The target was the acyl-coenzyme A thioesterase PaaI.

Target sequence: MASETHYGEGGDVFERIQAMMKWTPQGRALGFEVTKLEGNHVWGRAPYKPELVGDPETGVIAGGVITTFLDQLCGMAAVLAMKEPSMVATIDIRIDYMRGATPGRDVLAEAHCYKIGRNVAFVRAVAFEDDAGNPIAHATATFMVNATRKFGANLTEKKS

Starting binder sequence: GKEEMEEFIRMMQLTIKDFERKNAPPLTIDLAAFFVMQGAQAYSGMGAEKEFADLMKKIRALA

Co-folded model of the target and the binder:
């Protein structure tokens, strides 16, 4: 099916963000979706896909899929918390896996940035299937942010 | 690989053009910057650094 982005007249902000996410490398490879945005909170869904199974005997999705999912949502939450566009890069993400995801079930997640400093954003997230009170995994993450990014030249400077 | 990178760049170019035309809200502009940076990292070293820099320049002009 042709990937035509439909923003509609007046545009649905949410639809535009979902369309962009589909074209990210992770979105194309793994099918991640944003399902809700509110303030500096992000909710998402990682659809179950048999090709992402890590344990073929049980059908349990690979832990790296959940790691990538949570890292993406946490980065988005960090962006939402900043007062102006800035570069965001993961410094650290720690994930406590409490159980395997249920085969055949989509994984949901919520991330929110709970502190934004001059150079570091602090984010936490939870992955679950139905109820965040029964999680698959919890994450805490820190992101480098650049509060001095006033000039476009700094954003075009590449690492050597 | 490269085909996917070129599709990503094209889709972001079209998205940014639509944002310019429709005066996209700041939230969508902020997330577009994040997604372009993710693409720049994922496709690093594939010869499109100028295109990604141009995308970021256009996004900043919207903010």
């Amino acid at each position: 099916m042709a990937s035509e982005t439909h923003y509609g007249e007046g545009g649905d902000v949410f639809e535009r963000i979902q369309a962009m996410m589909k074209w990210t490398p992770q979105g194309r490879a793994l099918g991640f979706e944003v399902t809700k945005l509110e303030g500096n909170h992000v909710w998402g869904r990682a659809p179950y896909k048999p090709e992402l199974v890590g344990d073929p005997e049980t059908g349990v999705i690979a832990g790296g899929v959940i790691t990538t999912f949570l890292d993406q949502l946490c980065g988005m939450a960090a962006v939402l918390a900043m007062k102006e566009p800035s570069m965001v890069a993961t410094i650290d993400i720690r994930i406590d896996y409490m159980r395997g995801a249920t085969p055949g079930r989509d994984v949901l997640a919520e991330a929110h940035c709970y502190k934004i400093g001059r150079n570091v954003a602090f984010v936490r997230a939870v992955a679950f299937e139905d109820d965040a009170g029964n999680p698959i995994a919890h994450a805490t993450a820190t992101f480098m942010v650049n509060a001095t990014r006033k000039f476009g030249a700094n954003l075009t400077e590449k690492k050597s | 690989g490269k085909e996917e990178m070129e599709e990503f760049i094209r889709m972001m170019q079209l998205t940014i053009k639509d944002f310019e035309r429709k005066n996209a809200p700041p939230l969508t502009i902020d997330l577009a910057a994040f997604f372009v940076m993710q693409g720049a990292q994922a496709y690093s070293g594939m010869g499109a650094e100028k295109e990604f820099a141009d995308l970021m320049k256009k996004i900043r002009a919207l903010a």

All structures and outcomes here were computed rather than measured, and real binding may differ.

The first design carried T15M/T28Q. In the starting binder, our initial parent, Thr15 in helix 1 rested on the target's Met20, and Thr28 in helix 2 on target Val13 and Ile17. The modelled interaction got weaker. No reliable pose emerged, so crowding by the longer side chains was only a guess.

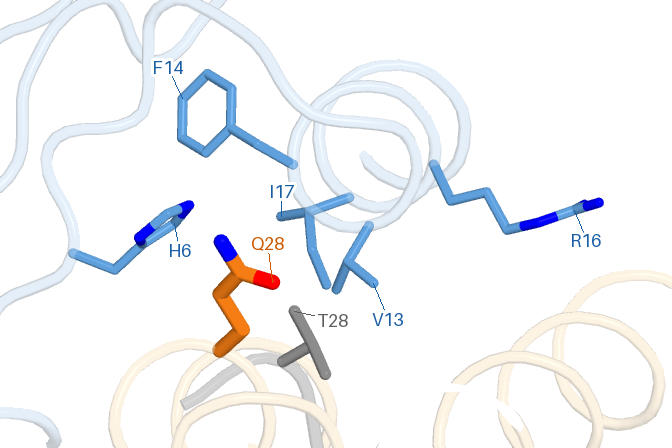
T28Q near target Val13 and Ile17, with the old side chain gray, the new one orange and target residues blue. These views use one predicted model apiece and draw its polar contacts as dashes; the discussion ignores those that don't recur across predictions.

Next came E4A/M11E/Y43Q/A53G. The binder's Glu4, Met11 and Tyr43 had touched target Arg28, Trp23 and Pro25, respectively, while Ala53 had no steady partner. These mutations were predicted to weaken binding. The binder could not be placed with confidence, but making two hydrophobic contacts polar may have contributed.

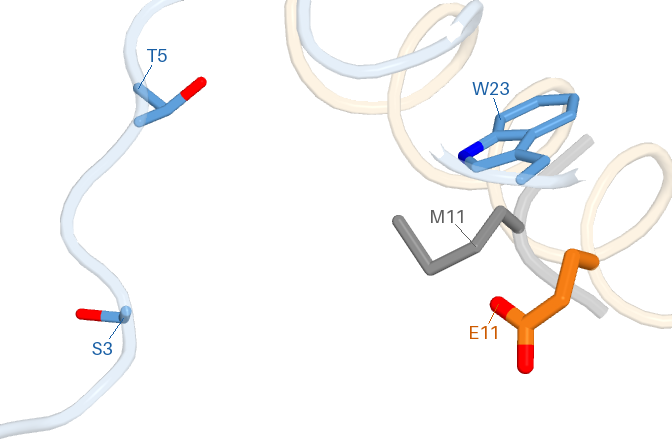
M11E beside the target's Trp23.

T15V/D18E altered the threonine on target Met20 and an aspartate that grazed target Arg16. The pair was predicted to be deleterious. Both changes were conservative, and without a dependable pose there were no contacts to explain the result.

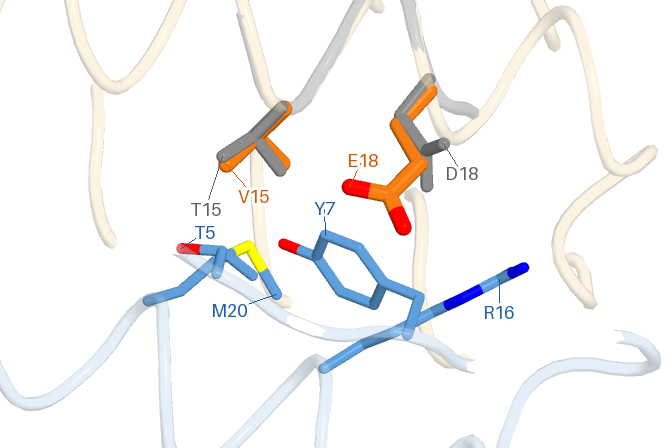
T15V/D18E laid onto the parent's pose, near target Arg16 and Met20.

In M12A/T28E/D30K/F35V, the binder's Met12 had lain against target Met20, Thr28 against target Val13 and Ile17, Asp30 against target Pro85, and Phe35 against target Met20, Met21, Thr24 and Met76. The modelled interaction got much stronger, and this design became the parent. In a shifted pose, binder Lys30 hydrogen-bonded to the backbone of target Leu80 and Met82, and Val35 nestled against target Ile17, Met20 and Met21. Binder Glu28 met target Phe14, while Ala12 only skimmed target Met20. Smaller side chains may have let the helices settle while lysine reached carbonyls at the end of a target helix, though no mutation was tested alone.

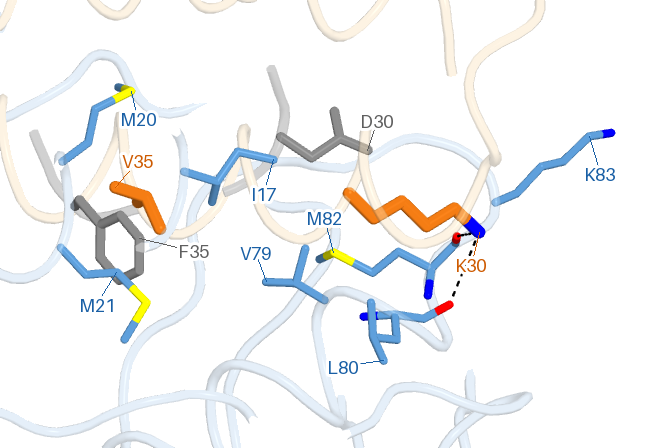
D30K/F35V with target Ile17, Met20, Met21, Leu80 and Met82.

Q41F/R60K changed a glutamine that brushed target Met87 and a helix 3 arginine lying on target Glu84 and Pro85. The prediction was neutral, so the parent stayed. The lysine touched target Ser86, and the phenylalanine found no lasting partner, suggesting that its ring added little buried surface.

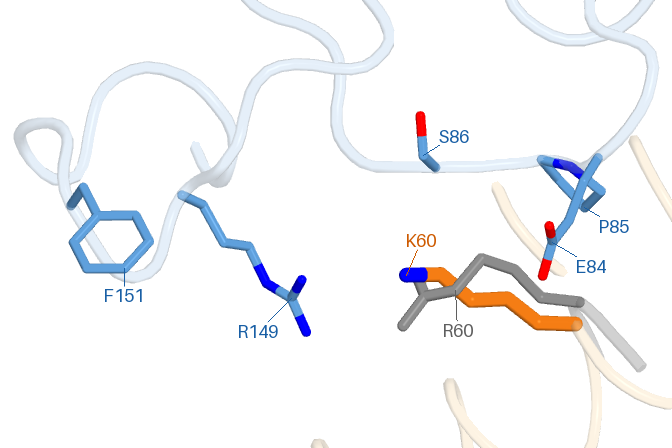
R60K near target Glu84, Pro85 and Ser86.

Then came E7L/F8W/L27F/K50F. Binder Glu7 had touched target Trp23; Phe8, target Met20, Trp23 and Thr24; and Leu27, target Leu37, Glu38, Gly39 and Leu80. Binder Lys50 had no steady contact. Predicted binding weakened sharply. The new Leu7 and Trp8 stayed on target Trp23, with Trp8 hydrogen-bonding to the backbone of target Met20, but Phe27 reached only target His6 and Leu37. Its ring may have fitted poorly where leucine had sat.

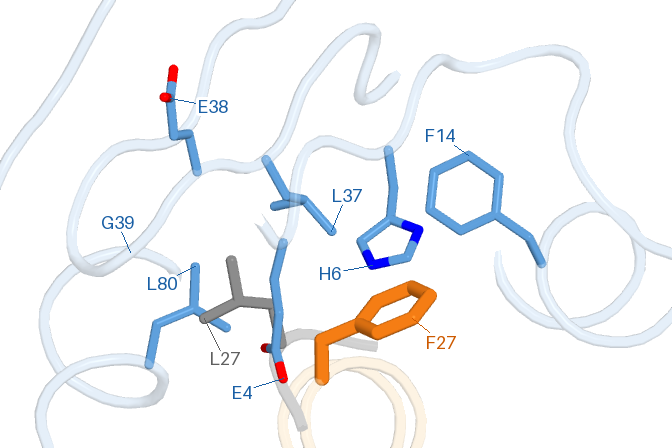
L27F among target His6, Leu37, Glu38, Gly39 and Leu80.

With E4R/E7L/K30G/F34Y, the mutations fell on binder Glu4, salt-bridged to target Arg28; Glu7, on target Trp23; Lys30, bonded to the target backbone; and Phe34, on target Gln72, Gly75, Met76 and Val79. The set was predicted to be strongly deleterious. The pose moved, and although the tyrosine hydrogen-bonded to the backbone of target Gln72, the other new residues made little or no contact. Losing polar anchors on both helices probably outweighed that bond.

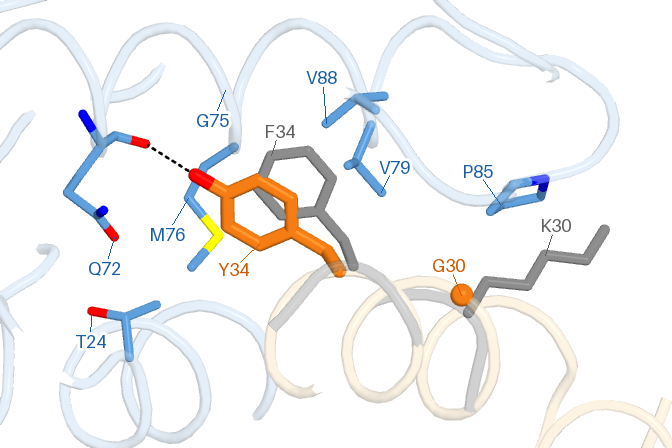
K30G/F34Y near target Gln72, Met76 and Val79, with the old binder laid onto the new pose.

E7K/E28I/A40G/K50R replaced the glutamates on target Trp23 and Phe14, plus two residues without steady target contacts. Here the modelled interaction got weaker. Binder Lys7 and Ile28 kept those aromatic partners, but Glu4 lost its backbone hydrogen bond with target Trp23, while Tyr43 gained one. The contacts gave no clear explanation; glycine may have loosened helix 2.

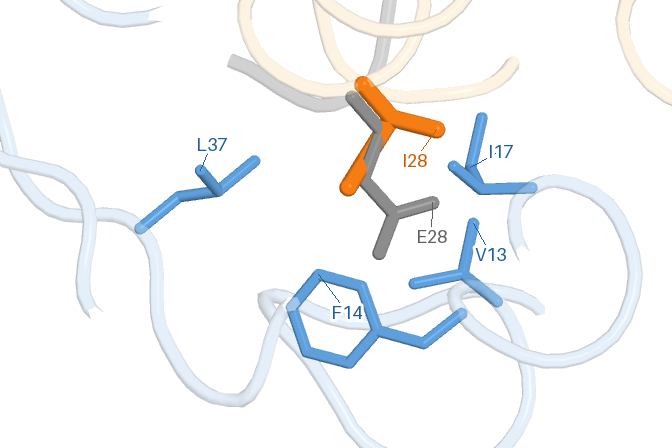
E28I beside target Val13, Phe14 and Ile17.

E4D/F34N shortened the acid paired with target Arg28 and replaced the ring lying across target Gln72, Gly75, Met76 and Val79. Predicted binding hardly changed. The aspartate preserved the salt bridge and backbone hydrogen bond, and the asparagine still touched target Met76 and Val79, so the ring appeared dispensable.

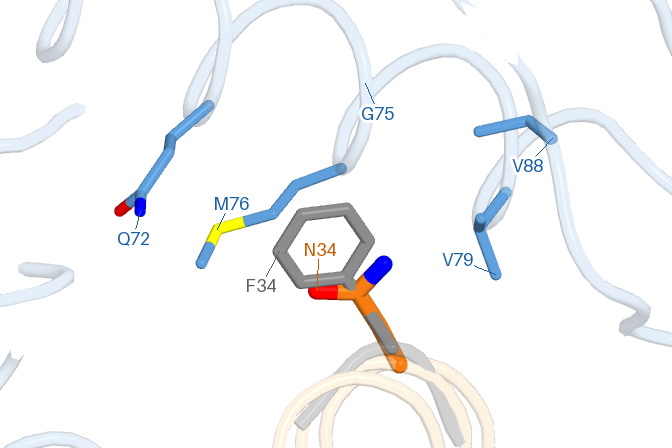
F34N facing target Gln72, Gly75, Met76 and Val79.

In A12S/L14N/K30F/F34I, binder Ala12 had skimmed target Met20, Leu14 had leaned on target Arg16, Lys30 had bonded to target Leu80 and Met82, and Phe34 had covered the patch around target Met76. The modelled interaction became far weaker. In a shifted pose, Ser12 grazed target Trp23, Asn14 lost steady contact, and Phe30 and Ile34 both met target Val79 and Leu80, among others. Phenylalanine could not supply lysine's hydrogen bonds, a plausible part of the loss.

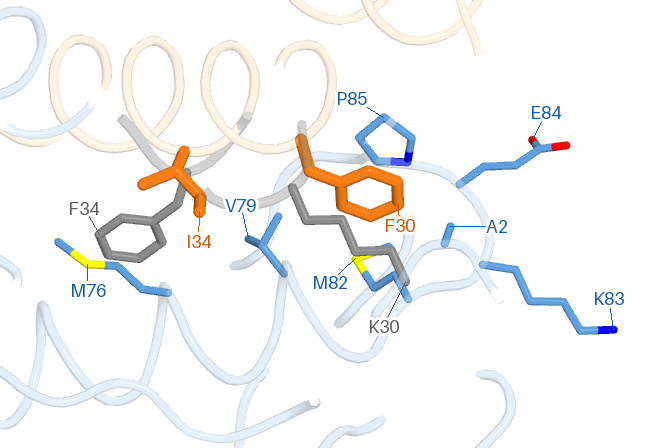
K30F/F34I with target Met76, Val79, Met82 and Pro85.

E7M/L31K/A32I/A63Y followed. Binder Leu31 had sat among target Phe14, Ile17, Val34, Leu37 and Met76, while Glu7, Ala32 and Ala63 had touched target Trp23, Ile17 and Pro85, respectively. The combination was predicted to weaken binding greatly, and it yielded no trustworthy pose. Putting a charge into leucine's hydrophobic pocket was the likeliest cause, although extra bulk at position 32 could also have mattered.

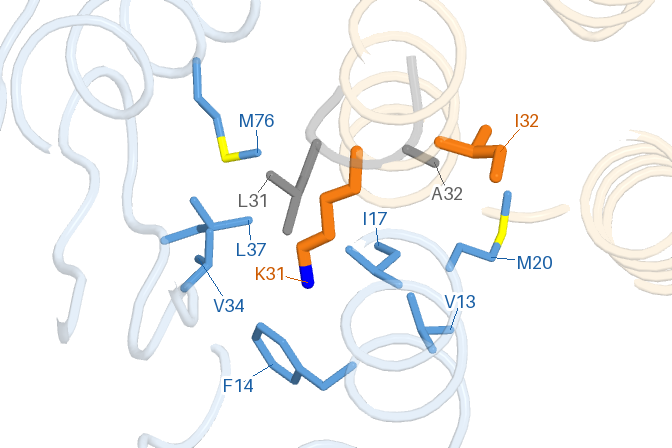
L31K/A32I amid target Phe14, Ile17, Val34, Leu37 and Met76.

D18E/E28K changed an aspartate that touched target Val13 and formed a salt bridge with target Arg16, along with the glutamate on target Phe14. This was predicted to be neutral. Binder Glu18 touched target Arg16 without the bridge, and Lys28 stayed on target Phe14, suggesting that this contact relied on the side chain's carbons more than its charge.

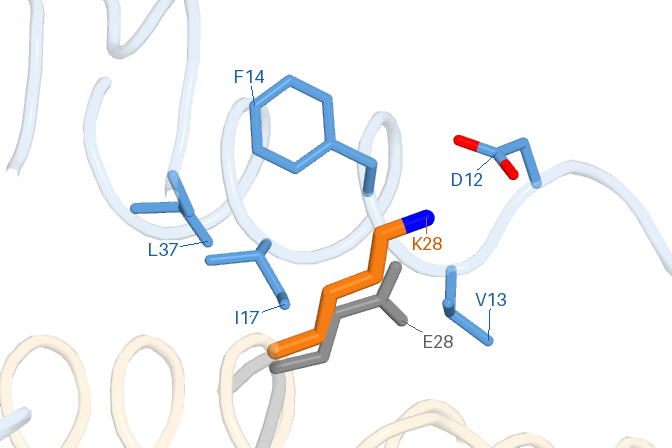
E28K near target Asp12, Val13 and Phe14.

For F19M/R60Y, the old phenylalanine had rested on target Val13 and the arginine on target Glu84 and Pro85. The modelled interaction stayed about the same. Methionine retained target Val13, and tyrosine hydrogen-bonded to target Glu84 but left Pro85. Gains and losses, here and along helix 1, may have cancelled.

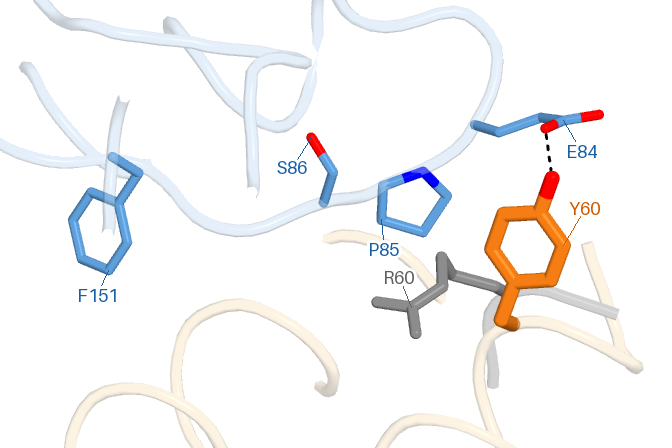
R60Y beside target Glu84 and Pro85.

L14E/T15I/E28N/E49D involved binder Leu14, Glu28 and Glu49, on target Arg16, Phe14 and Leu155, respectively, and Thr15, which only brushed the target helix bearing Met20. Predicted binding was essentially unchanged. The isoleucine settled against target Arg16, Ile17 and Met20, perhaps offsetting the other three positions, whose contacts became marginal.

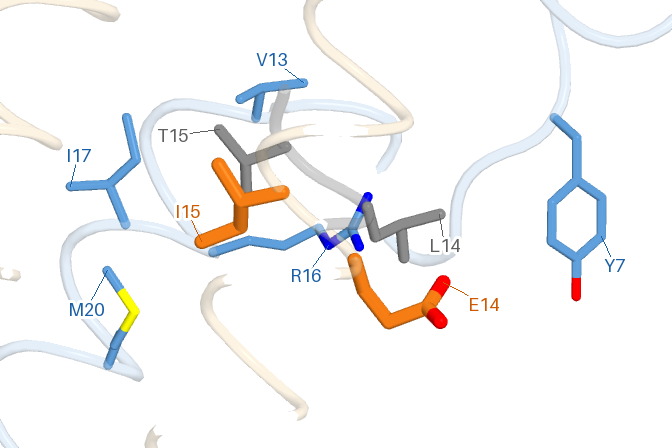
L14E/T15I along target Arg16, Ile17 and Met20.

L14D/F19M replaced the leucine on target Arg16 and the phenylalanine on target Val13. The pair was predicted to strengthen binding, and this design became the parent. Binder Met19 kept target Val13, while Asp14 only grazed target Arg16. Binder Met11 gained target Ala19, and Thr15 gained target Arg16 and Met20, but those gains had also accompanied the neutral F19M/R60Y. An acid near the arginine may have helped, though glutamate there had brought no net benefit alongside other mutations, so the cause remained uncertain.

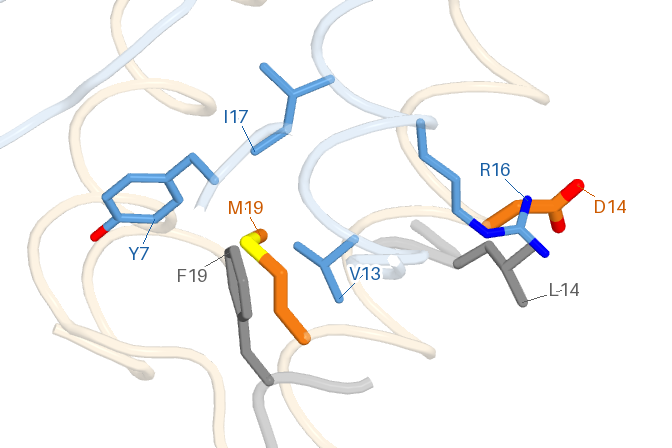
L14D/F19M near target Val13 and Arg16.

M37H/M56I changed one methionine lying on target Ser86 and Met87 and another with no steady partner. The modelled interaction held about level, and the parent was kept. Histidine retained both contacts and hydrogen-bonded to the backbone of target Met87, which perhaps only repaid the cost of taking a polar group out of water.

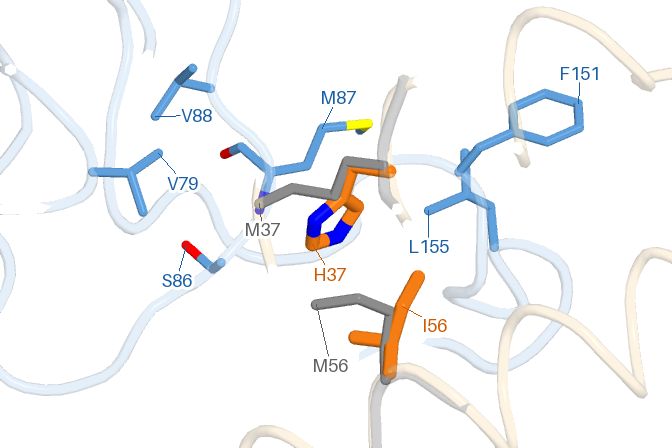
M37H/M56I with target Ser86, Met87 and Val88.

The best design overall therefore carried M12A/L14D/F19M/T28E/D30K/F35V. It had a confidently modelled interface and was predicted to bind much more strongly than the start.

Final sequence: GKEEMEEFIRMAQDTIKDMERKNAPPLEIKLAAFVVMQGAQAYSGMGAEKEFADLMKKIRALA

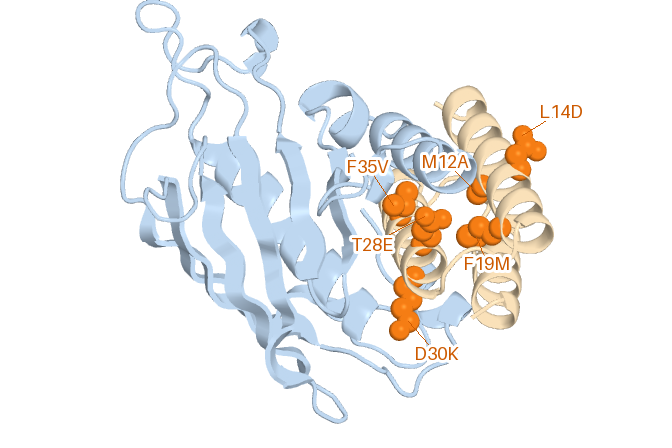
The whole final complex, with the target pale blue, the binder pale orange and side chains differing from the start as orange spheres.

Against PaaI, the predictions favored a hydrophobic center flanked by polar anchors, although mutations always came in groups and individual roles were inferred. On binder helix 2, that meant leucine at 27 against target Leu37 and Leu80, leucine at 31 in the pocket around target Phe14 and Met76, a compact valine at 35, and lysine at 30 to bond with the backbone of target Leu80 and Met82. On helix 1, it meant an acid at 4 for target Arg28, Phe8 and Met11 against target Met20 and Trp23, a small residue at 12, acids at 14 and 18 near target Arg16, and methionine at 19 on target Val13. Binder positions 28, 34, 37 and 60 tolerated some variety. The predictions disfavored designs that put charge at 11 or 31, placed an aromatic ring at 27, removed the acid at 4, or gave up the lysine at 30.